The target is the HTH iclR-type domain-containing protein from Halalkalicoccus, and the chain modelled may be only one domain of it. Domains of this type usually bind DNA in transcription regulators.

Target sequence: MDPQTDRSRPVAPLPAELGSSGAKLVYLYLKVENEATIDELQASLGMRKVTLYPLLRTLTHTGLVEKVETRYVCRREHNT

The site combines two helical stretches with nearby loops. Leu25, Leu28, Tyr29, Val32 and Leu45 give it a greasy surface, Ala43 and Ser44 a more polar edge, and Glu33, Glu35 and Glu40 a negatively charged side.

The binder is a nanobody, numbered sequentially along its chain.

Starting binder: QVQLQESGGGLVQPGGSLRLSCAASGFTVNSRHMRWYRQAPGEEREFVAFILRGSDVTNYADSVKGRFTISRDNGKNTLYLQMNSLKPEDTAVYFCVARLSRTSDSWGQGTQVTVSS

In its modelled complex, CDR2 covers the greasy surface: Phe50 packs on target Leu25, Tyr29, Ser44 and Leu45, and Leu52 on Leu28, Tyr29 and Val32. Binder Arg53 and Arg102 form salt bridges with target Glu33 and Glu35. All structures and binding outcomes here are computed from predicted interfaces; none has been measured.

Each mutant is built on the best design so far, the parent, and replaces it only when predicted to bind better.

## Mutant 1: positions 50, 53 and 103

The mutant with phenylalanine 50 to histidine, arginine 53 to valine and threonine 103 to isoleucine is set against the parent, and its predicted binding to the target is found to be far inferior. The parent stands. No reliable placement emerges, so only the parent's contacts can be read. In CDR2, Phe50 fills the greasy surface, while Arg53 bonds to the backbone of target Val32 and pairs with Glu33. Thr103, in CDR3, only grazes Glu40. Losing the positive charge opposite Glu33 may contribute, though the changes are not separated.

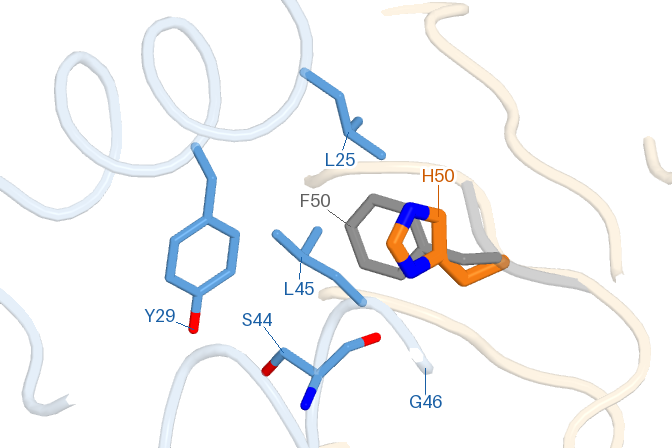
Phenylalanine 50 to histidine, laid onto the parent's pose, with the old side chain gray, the new one orange and target residues Leu25, Tyr29, Ser44, Leu45 and Gly46 blue. Throughout, dashed lines are the polar contacts of just the one model drawn; only those that persist from model to model count as bonds in the text.

## Mutant 2: positions 35, 57 and 103

It is the mutant with arginine 35 to lysine, valine 57 to tyrosine and threonine 103 to glutamine whose binding to the target is assessed here, and that binding is predicted to be stronger than the parent's. It becomes the parent, carrying all three changes. In CDR2, Val57 touches only target Leu28; Tyr57 also reaches Leu14 and Lys24. Lys35, in CDR1, keeps the bond to the backbone of Ala43 but loses contact with Ser44, and Gln103 makes no lasting contact. Unchanged Arg99 now bonds to Tyr29 and pairs with Glu33. Tyrosine's larger aromatic surface probably helps, but the gain belongs to the set.

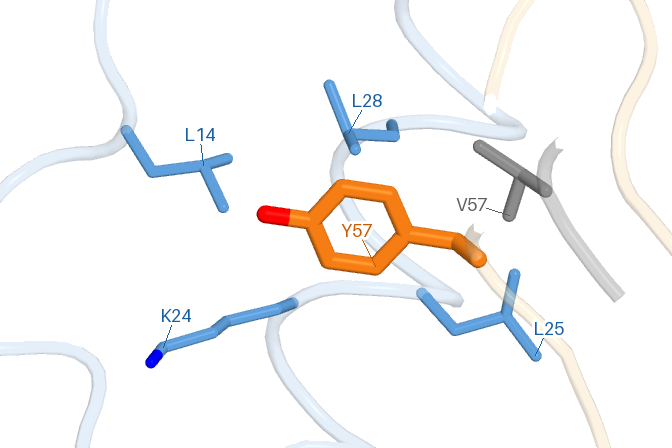
Valine 57 to tyrosine, with target residues Leu14, Lys24, Leu25 and Leu28.

## Mutant 3: positions 33, 35 and 59

Histidine 33 to asparagine, lysine 35 to serine and asparagine 59 to isoleucine vs. the parent: far weaker, by prediction. The parent stands, and the mutant has no dependable pose. In the parent, His33 packs on target Tyr29 and bonds to Glu33, Lys35 bonds to the backbone of Ala43, and Asn59 bonds to the backbone of Leu45 while packing on Leu25 and Met47. Isoleucine's side chain cannot hydrogen-bond, so losing the Leu45 bond is one plausible cost.

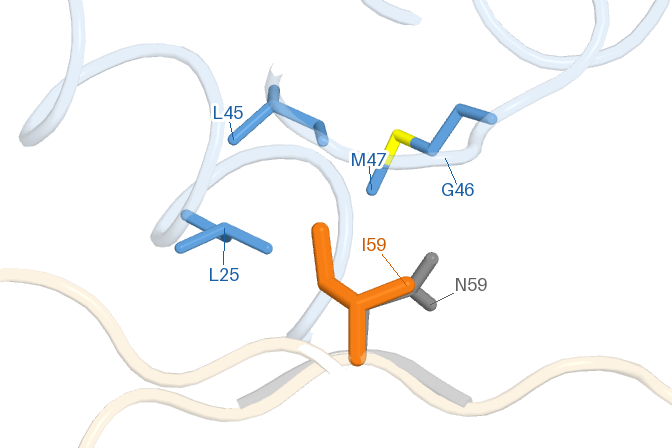
Asparagine 59 to isoleucine, laid onto the parent's pose, with target residues Leu25, Leu45, Gly46 and Met47.

## Mutant 4: positions 53, 99 and 102

The mutant carrying arginine 53 to glutamate, arginine 99 to serine and arginine 102 to isoleucine is predicted to lose much of its affinity. The parent stands. Its Arg53 and Arg99 both pair with target Glu33, and Arg102 pairs with Glu40 and bonds to the backbone of Glu35. The mutant cannot be placed with confidence. Three positive charges disappear beside an acidic surface and a negative one arrives, which probably disfavors binding; the share of each change is unknown.

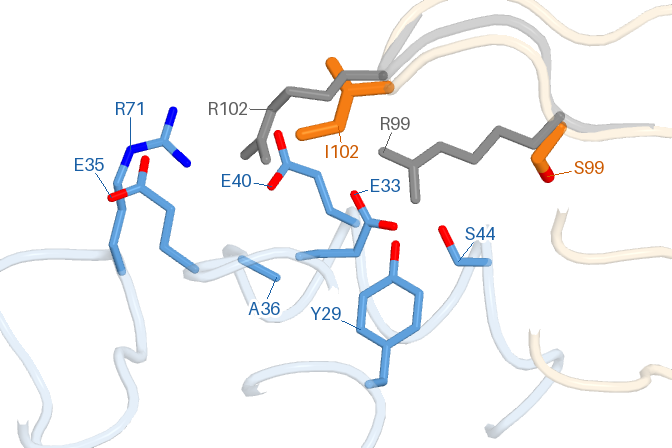
Arginine 102 to isoleucine and arginine 99 to serine, laid onto the parent's pose, with target residues Tyr29, Glu33, Glu35, Ala36, Glu40, Ser44 and Arg71.

## Mutant 5: positions 50, 52 and 59

Binding to the target under phenylalanine 50 to leucine, leucine 52 to serine and asparagine 59 to arginine is, by prediction, severely impaired. The parent stands. All three positions lie in CDR2. In the parent, Phe50 packs on target Leu25, Ser44 and Leu45, Leu52 on Leu25, Leu28 and Tyr29, and Asn59 holds the backbone of Leu45. The mutant yields no trustworthy pose. A smaller side chain at 50 and a polar one at 52 probably leave the greasy surface poorly covered.

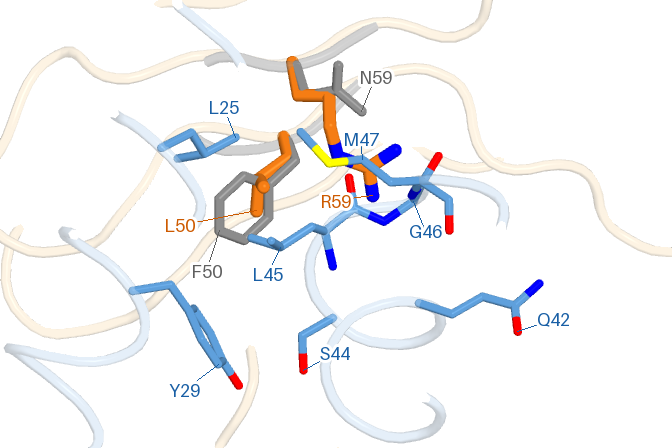
Asparagine 59 to arginine and phenylalanine 50 to leucine, laid onto the parent's pose, with target residues Leu25, Tyr29, Gln42, Ser44, Leu45, Gly46 and Met47.

## Mutant 6: positions 35, 53 and 99

The mutant with lysine 35 to arginine, arginine 53 to tryptophan and arginine 99 to methionine is set against the parent, and its predicted binding is found to be far inferior. The parent stands. Here the contacts can be compared. Arg35 keeps the bond to the backbone of target Ala43 and adds packing on Ser44. Trp53 still packs on Val32 but loses the backbone bond there and the salt bridge with Glu33. Met99 packs on Tyr29, without the former hydrogen bond or its own salt bridge with Glu33. Losing both charge pairs with Glu33 may outweigh the added packing.

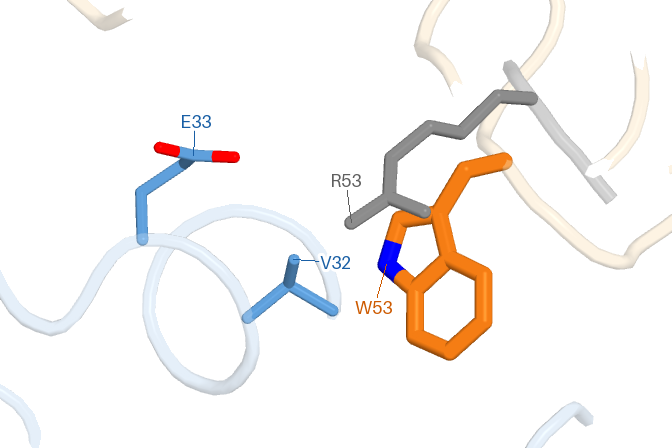
Arginine 53 to tryptophan, with target residues Val32 and Glu33.

## Mutant 7: positions 53, 59 and 99

It is the mutant with arginine 53 to glutamine, asparagine 59 to alanine and arginine 99 to histidine whose binding to the target is assessed here, and that binding is predicted to be far weaker than the parent's. The parent stands. Both arginines pair with target Glu33, and Asn59 bonds to the backbone of Leu45. No secure pose shows what replaces these contacts. Alanine has no polar side-chain group with which to keep the Leu45 bond, a likely but unisolated loss.

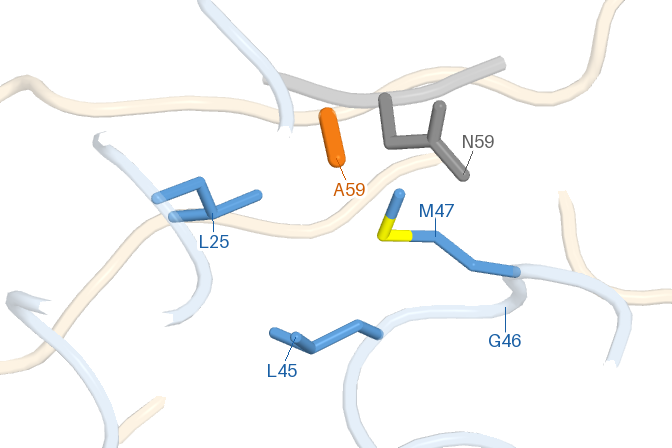
Asparagine 59 to alanine, with target residues Leu25, Leu45, Gly46 and Met47.

## Mutant 8: positions 35, 57 and 102

Lysine 35 to asparagine, tyrosine 57 to isoleucine and arginine 102 to lysine vs. the parent: stronger, by prediction. The mutant becomes the parent, with Asn35, Ile57 and Lys102 carried forward beside Gln103. Asn35 bonds to the backbone of target Ser44 instead of Ala43. Ile57 keeps Leu28 but gives up Leu14 and Lys24, and Lys102 only skims Glu35, where Arg102 had made a salt bridge with Glu40. Elsewhere, Tyr37 and Arg99 gain bonds to the backbone of Ala43, and Phe50 regains Tyr29 but loses Leu25. These mixed exchanges do not clearly explain the improvement.

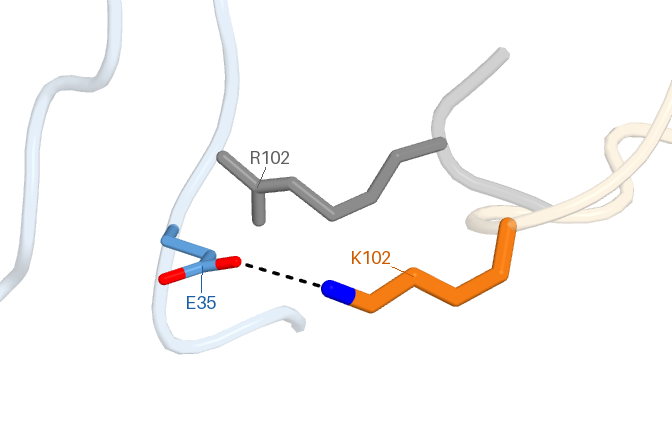
Arginine 102 to lysine, with the old binder laid onto the new pose and target residue Glu35.

## Mutant 9: positions 33, 55 and 99

The mutant carrying histidine 33 to valine, serine 55 to valine and arginine 99 to serine is predicted to lose much of its affinity. The parent stands. His33 packs on target Tyr29 and Glu33 and bonds to Glu33; Arg99 packs on Ala43 and bonds to its backbone. Ser55, in CDR2, has no steady contact to lose. The mutant's placement is unreliable. Valine at 33 cannot replace histidine's polar contact with Glu33, which may be part of the cost.

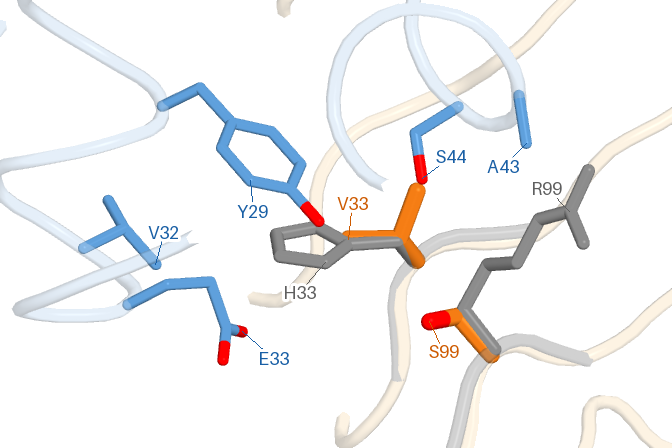
Histidine 33 to valine and arginine 99 to serine, laid onto the parent's pose, with target residues Tyr29, Val32, Glu33, Ala43 and Ser44.

## Mutant 10: positions 50, 59 and 101

Binding to the target under phenylalanine 50 to leucine, asparagine 59 to aspartate and serine 101 to threonine is, by prediction, severely impaired. The parent stands. Phe50 packs on target Tyr29, Ser44 and Leu45, Asn59 packs on Leu25 and bonds to the backbone of Leu45, and Ser101, in CDR3, lightly brushes Glu33. With no convincing pose, the new contacts are unknown. Replacing the aromatic ring at 50 with a smaller side chain is a plausible factor, not an isolated one.

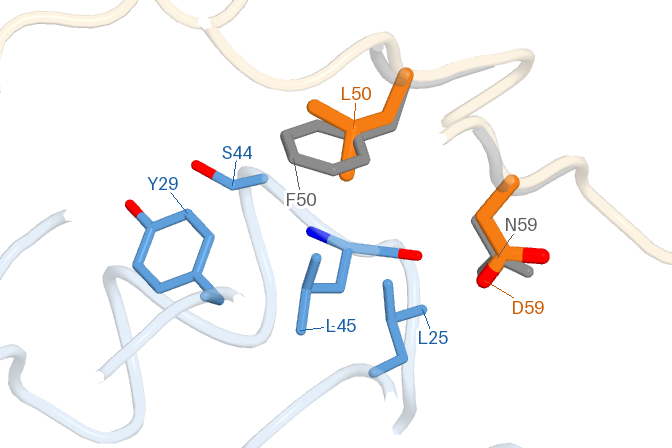
Phenylalanine 50 to leucine and asparagine 59 to aspartate, laid onto the parent's pose, with target residues Leu25, Tyr29, Ser44 and Leu45.

## Mutant 11: positions 33, 35 and 99

The mutant with histidine 33 to serine, asparagine 35 to arginine and arginine 99 to valine is set against the parent, and its predicted binding is found to be far inferior. The parent stands. Ser33 retains the bond to target Glu33 but not the packing on Tyr29. Arg35 gains contacts, bonding to the backbone of Ala43 and to Ser44. Val99 makes no steady contact, whereas Arg99 had held Ala43. The extra bonds at 35 evidently do not rescue the prediction; the loss of a polar side chain at 99 may matter more.

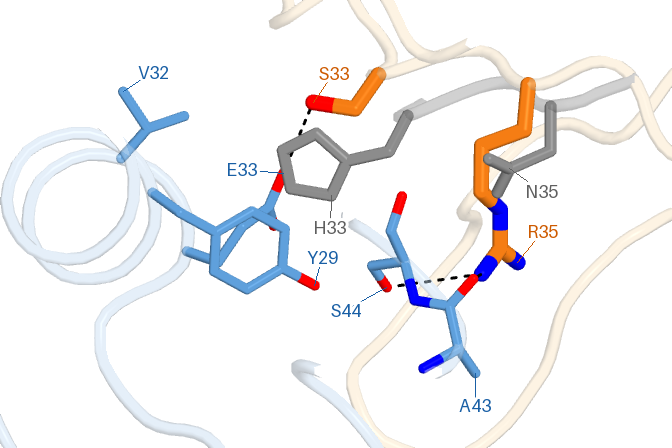
Histidine 33 to serine and asparagine 35 to arginine, with target residues Tyr29, Val32, Glu33, Ala43 and Ser44.

## Mutant 12: positions 50, 52 and 101

It is the mutant with phenylalanine 50 to arginine, leucine 52 to isoleucine and serine 101 to threonine whose binding to the target is assessed here, and that binding is predicted to be far weaker than the parent's. The parent stands. Phe50 and Leu52 together cover target Leu28, Tyr29, Val32, Ser44 and Leu45, while Ser101 hardly meets Glu33. The mutant has no well-defined pose. A charged arginine is probably a poor replacement for phenylalanine on this greasy surface.

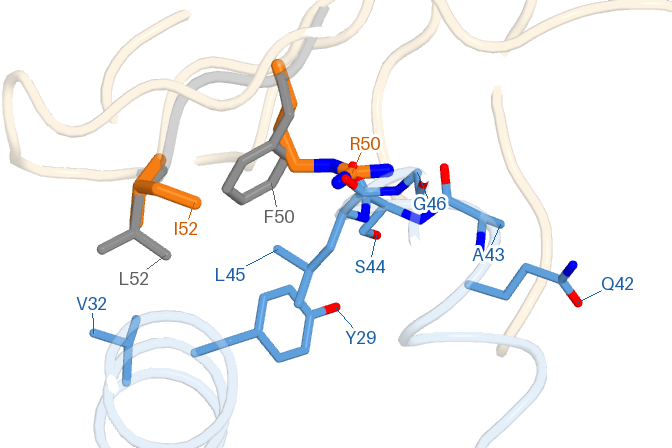
Phenylalanine 50 to arginine and leucine 52 to isoleucine, laid onto the parent's pose, with target residues Tyr29, Val32, Gln42, Ala43, Ser44, Leu45 and Gly46.

## Mutant 13: positions 35, 57 and 99

Asparagine 35 to lysine, isoleucine 57 to tyrosine and arginine 99 to glutamine vs. the parent: stronger, by prediction. The mutant becomes the parent, now carrying Lys35, Tyr57, Gln99, Lys102 and Gln103. The pose shifts. Lys35 again bonds to the backbone of target Ala43 and packs on Ser44; Tyr57 regains Leu14 while keeping Leu28. Gln99 trades its predecessor's contacts with Ala43 for bonds to Tyr29 and Ser44. Phe50 and Leu52 both recover Leu25, though His33 no longer packs on Glu33. Wider greasy coverage may explain the gain, which the three changes share.

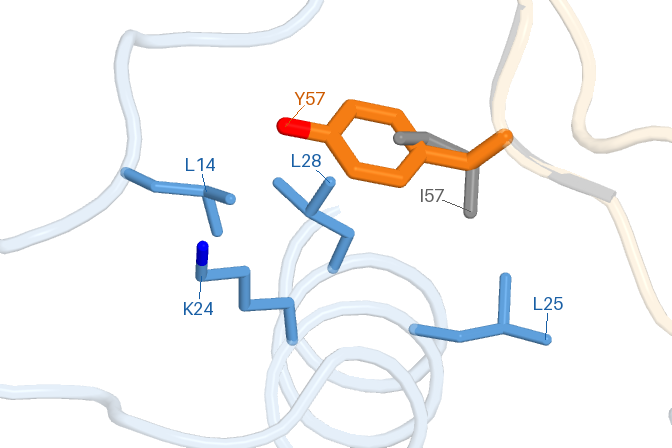
Isoleucine 57 to tyrosine, with the old binder laid onto the new pose and target residues Leu14, Lys24, Leu25 and Leu28.

## Mutant 14: positions 50, 52 and 57

The mutant carrying phenylalanine 50 to threonine, leucine 52 to valine and tyrosine 57 to threonine is predicted to lose much of its affinity. The parent stands. These CDR2 side chains jointly cover target Leu14, Leu25, Leu28, Tyr29, Ser44 and Leu45. The mutant cannot be placed reliably. All three replacements are smaller, so reduced greasy contact is the likely problem, without showing which position matters most.

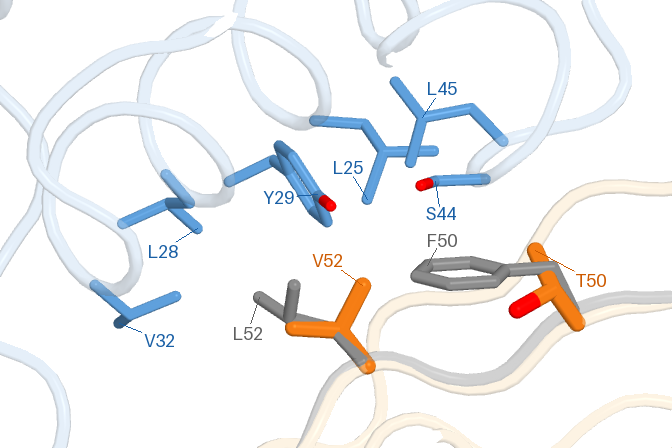
Leucine 52 to valine and phenylalanine 50 to threonine, laid onto the parent's pose, with target residues Leu25, Leu28, Tyr29, Val32, Ser44 and Leu45.

## Mutant 15: positions 27, 50 and 101

Binding to the target under phenylalanine 27 to valine, phenylalanine 50 to leucine and serine 101 to glutamate is, by prediction, severely impaired. The parent stands. Positions 27 and 101 have no steady contact before or after. Leu50 still packs on target Leu25 and Leu45 but loses Ser44. The pose shifts, costing Asn59 its contact with Met47 and Lys102 its contacts with Ala36 and the backbone of Glu33. Leucine's smaller, non-aromatic side chain may anchor this surface less well.

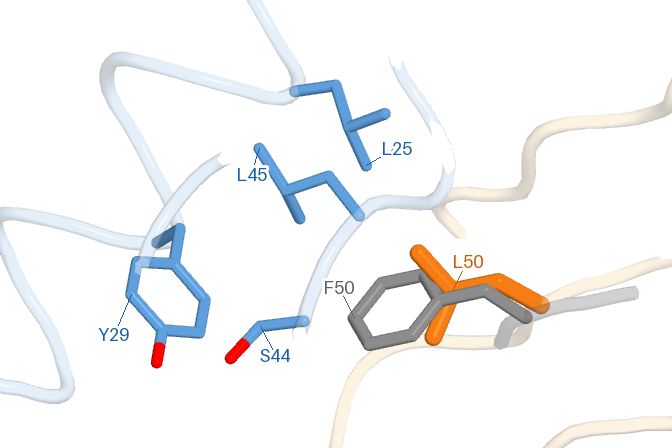
Phenylalanine 50 to leucine, with target residues Leu25, Tyr29, Ser44 and Leu45.

## Mutant 16: positions 32, 50 and 102

The mutant with arginine 32 to tyrosine, phenylalanine 50 to arginine and lysine 102 to leucine is set against the parent, and its predicted binding is found to be far inferior. The parent stands. Arg32, in CDR1, has no steady contact. Phe50 packs on target Leu25, Ser44 and Leu45. Lys102 pairs with Glu35, bonds to the backbones of Glu33 and Glu35, and packs on Ala36 and Glu40. No firm pose survives. Leucine at 102 removes a positive charge from an acidic neighborhood, a probable contributor.

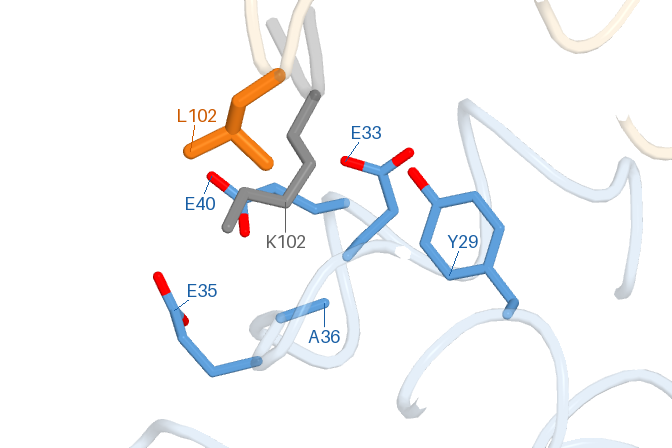
Lysine 102 to leucine, laid onto the parent's pose, with target residues Tyr29, Glu33, Glu35, Ala36 and Glu40.

## Mutant 17: positions 32, 53 and 57

It is the mutant with arginine 32 to histidine, arginine 53 to leucine and tyrosine 57 to phenylalanine whose binding to the target is assessed here, and that binding is predicted to be about on par with the parent's. With no clear gain, the parent stands. His32 makes no steady contact. Leu53 packs on target Val32 in place of Arg53's bond to that residue's backbone. Phe57 keeps Leu28 but loses Leu14, and in the shifted pose Lys102 loses its bond to the backbone of Glu33. New greasy contact at 53 may offset the lost polar ones.

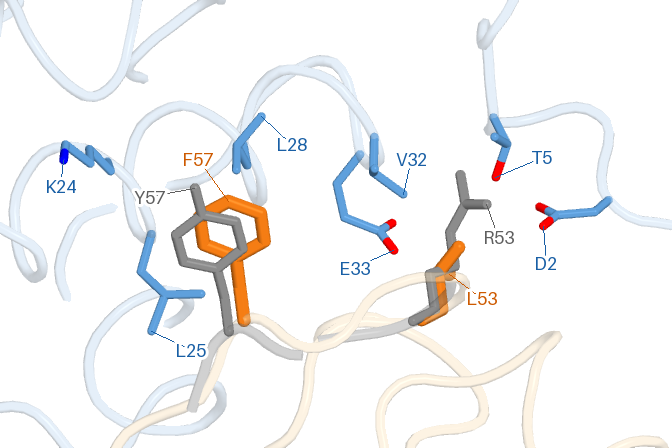
Tyrosine 57 to phenylalanine and arginine 53 to leucine, with target residues Asp2, Thr5, Lys24, Leu25, Leu28, Val32 and Glu33.

## Final design

The best design overall is mutant 13, predicted to bind far more strongly than the starting binder. It differs by arginine 35 to lysine, valine 57 to tyrosine, arginine 99 to glutamine, arginine 102 to lysine and threonine 103 to glutamine. In its modelled complex, Gln103 bonds to and packs on target Glu40.

Final binder: QVQLQESGGGLVQPGGSLRLSCAASGFTVNSRHMKWYRQAPGEEREFVAFILRGSDYTNYADSVKGRFTISRDNGKNTLYLQMNSLKPEDTAVYFCVAQLSKQSDSWGQGTQVTVSS

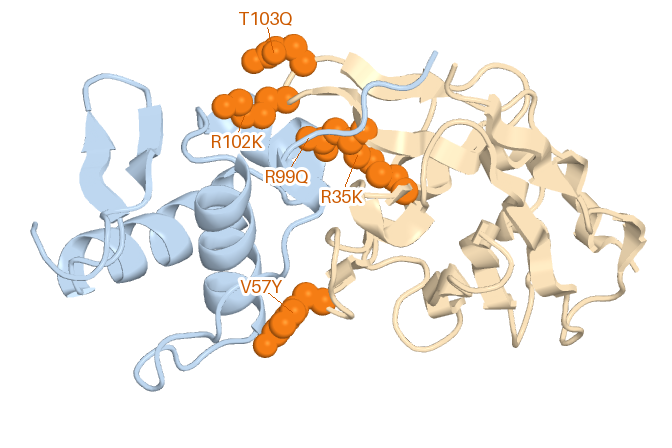
The whole final complex, with the target pale blue, the binder pale orange and the side chains that differ from the start shown as orange spheres.

## What this target wants from a binder

The predictions favor a greasy CDR2 core. Phenylalanine at 50 and leucine at 52 cover the surface around target Leu25, Leu28, Tyr29 and Leu45. Every mutant that replaces either one fares far worse, including those with leucine at 50 or isoleucine or valine at 52, although other changes always accompany them. Position 57 favors a sizeable greasy or aromatic side chain: tyrosine and isoleucine both appear in improved designs, phenylalanine in an equivalent one, and threonine in a much weaker one.

Polar contacts need closer matching. Asparagine at 59, which holds the backbone of target Leu45, and histidine at 33, which meets Tyr29 and Glu33, are best kept, since no mutant replacing either one holds its predicted affinity. At 35, lysine and asparagine both occur in improved designs, whereas serine and a return to arginine occur only in much weaker ones. Glutamine at 99 is favored in the final setting; serine, methionine, histidine and valine all appear in losing combinations.

Near target Glu35 and Glu40, the predictions favor a positive charge at 102, with lysine in the best design and isoleucine and leucine in much weaker mutants. Glutamine suits 103, although its separate contribution is untested. Position 53 is less settled: arginine remains in the best design, leucine appears in an equivalent mutant, and valine, glutamate, tryptophan and glutamine accompany large losses.

What to avoid, then, is shrinking or charging the greasy core, or removing the positive charge at 102. Because the changes come in threes, these are preferences for combinations, not measured effects of single residues.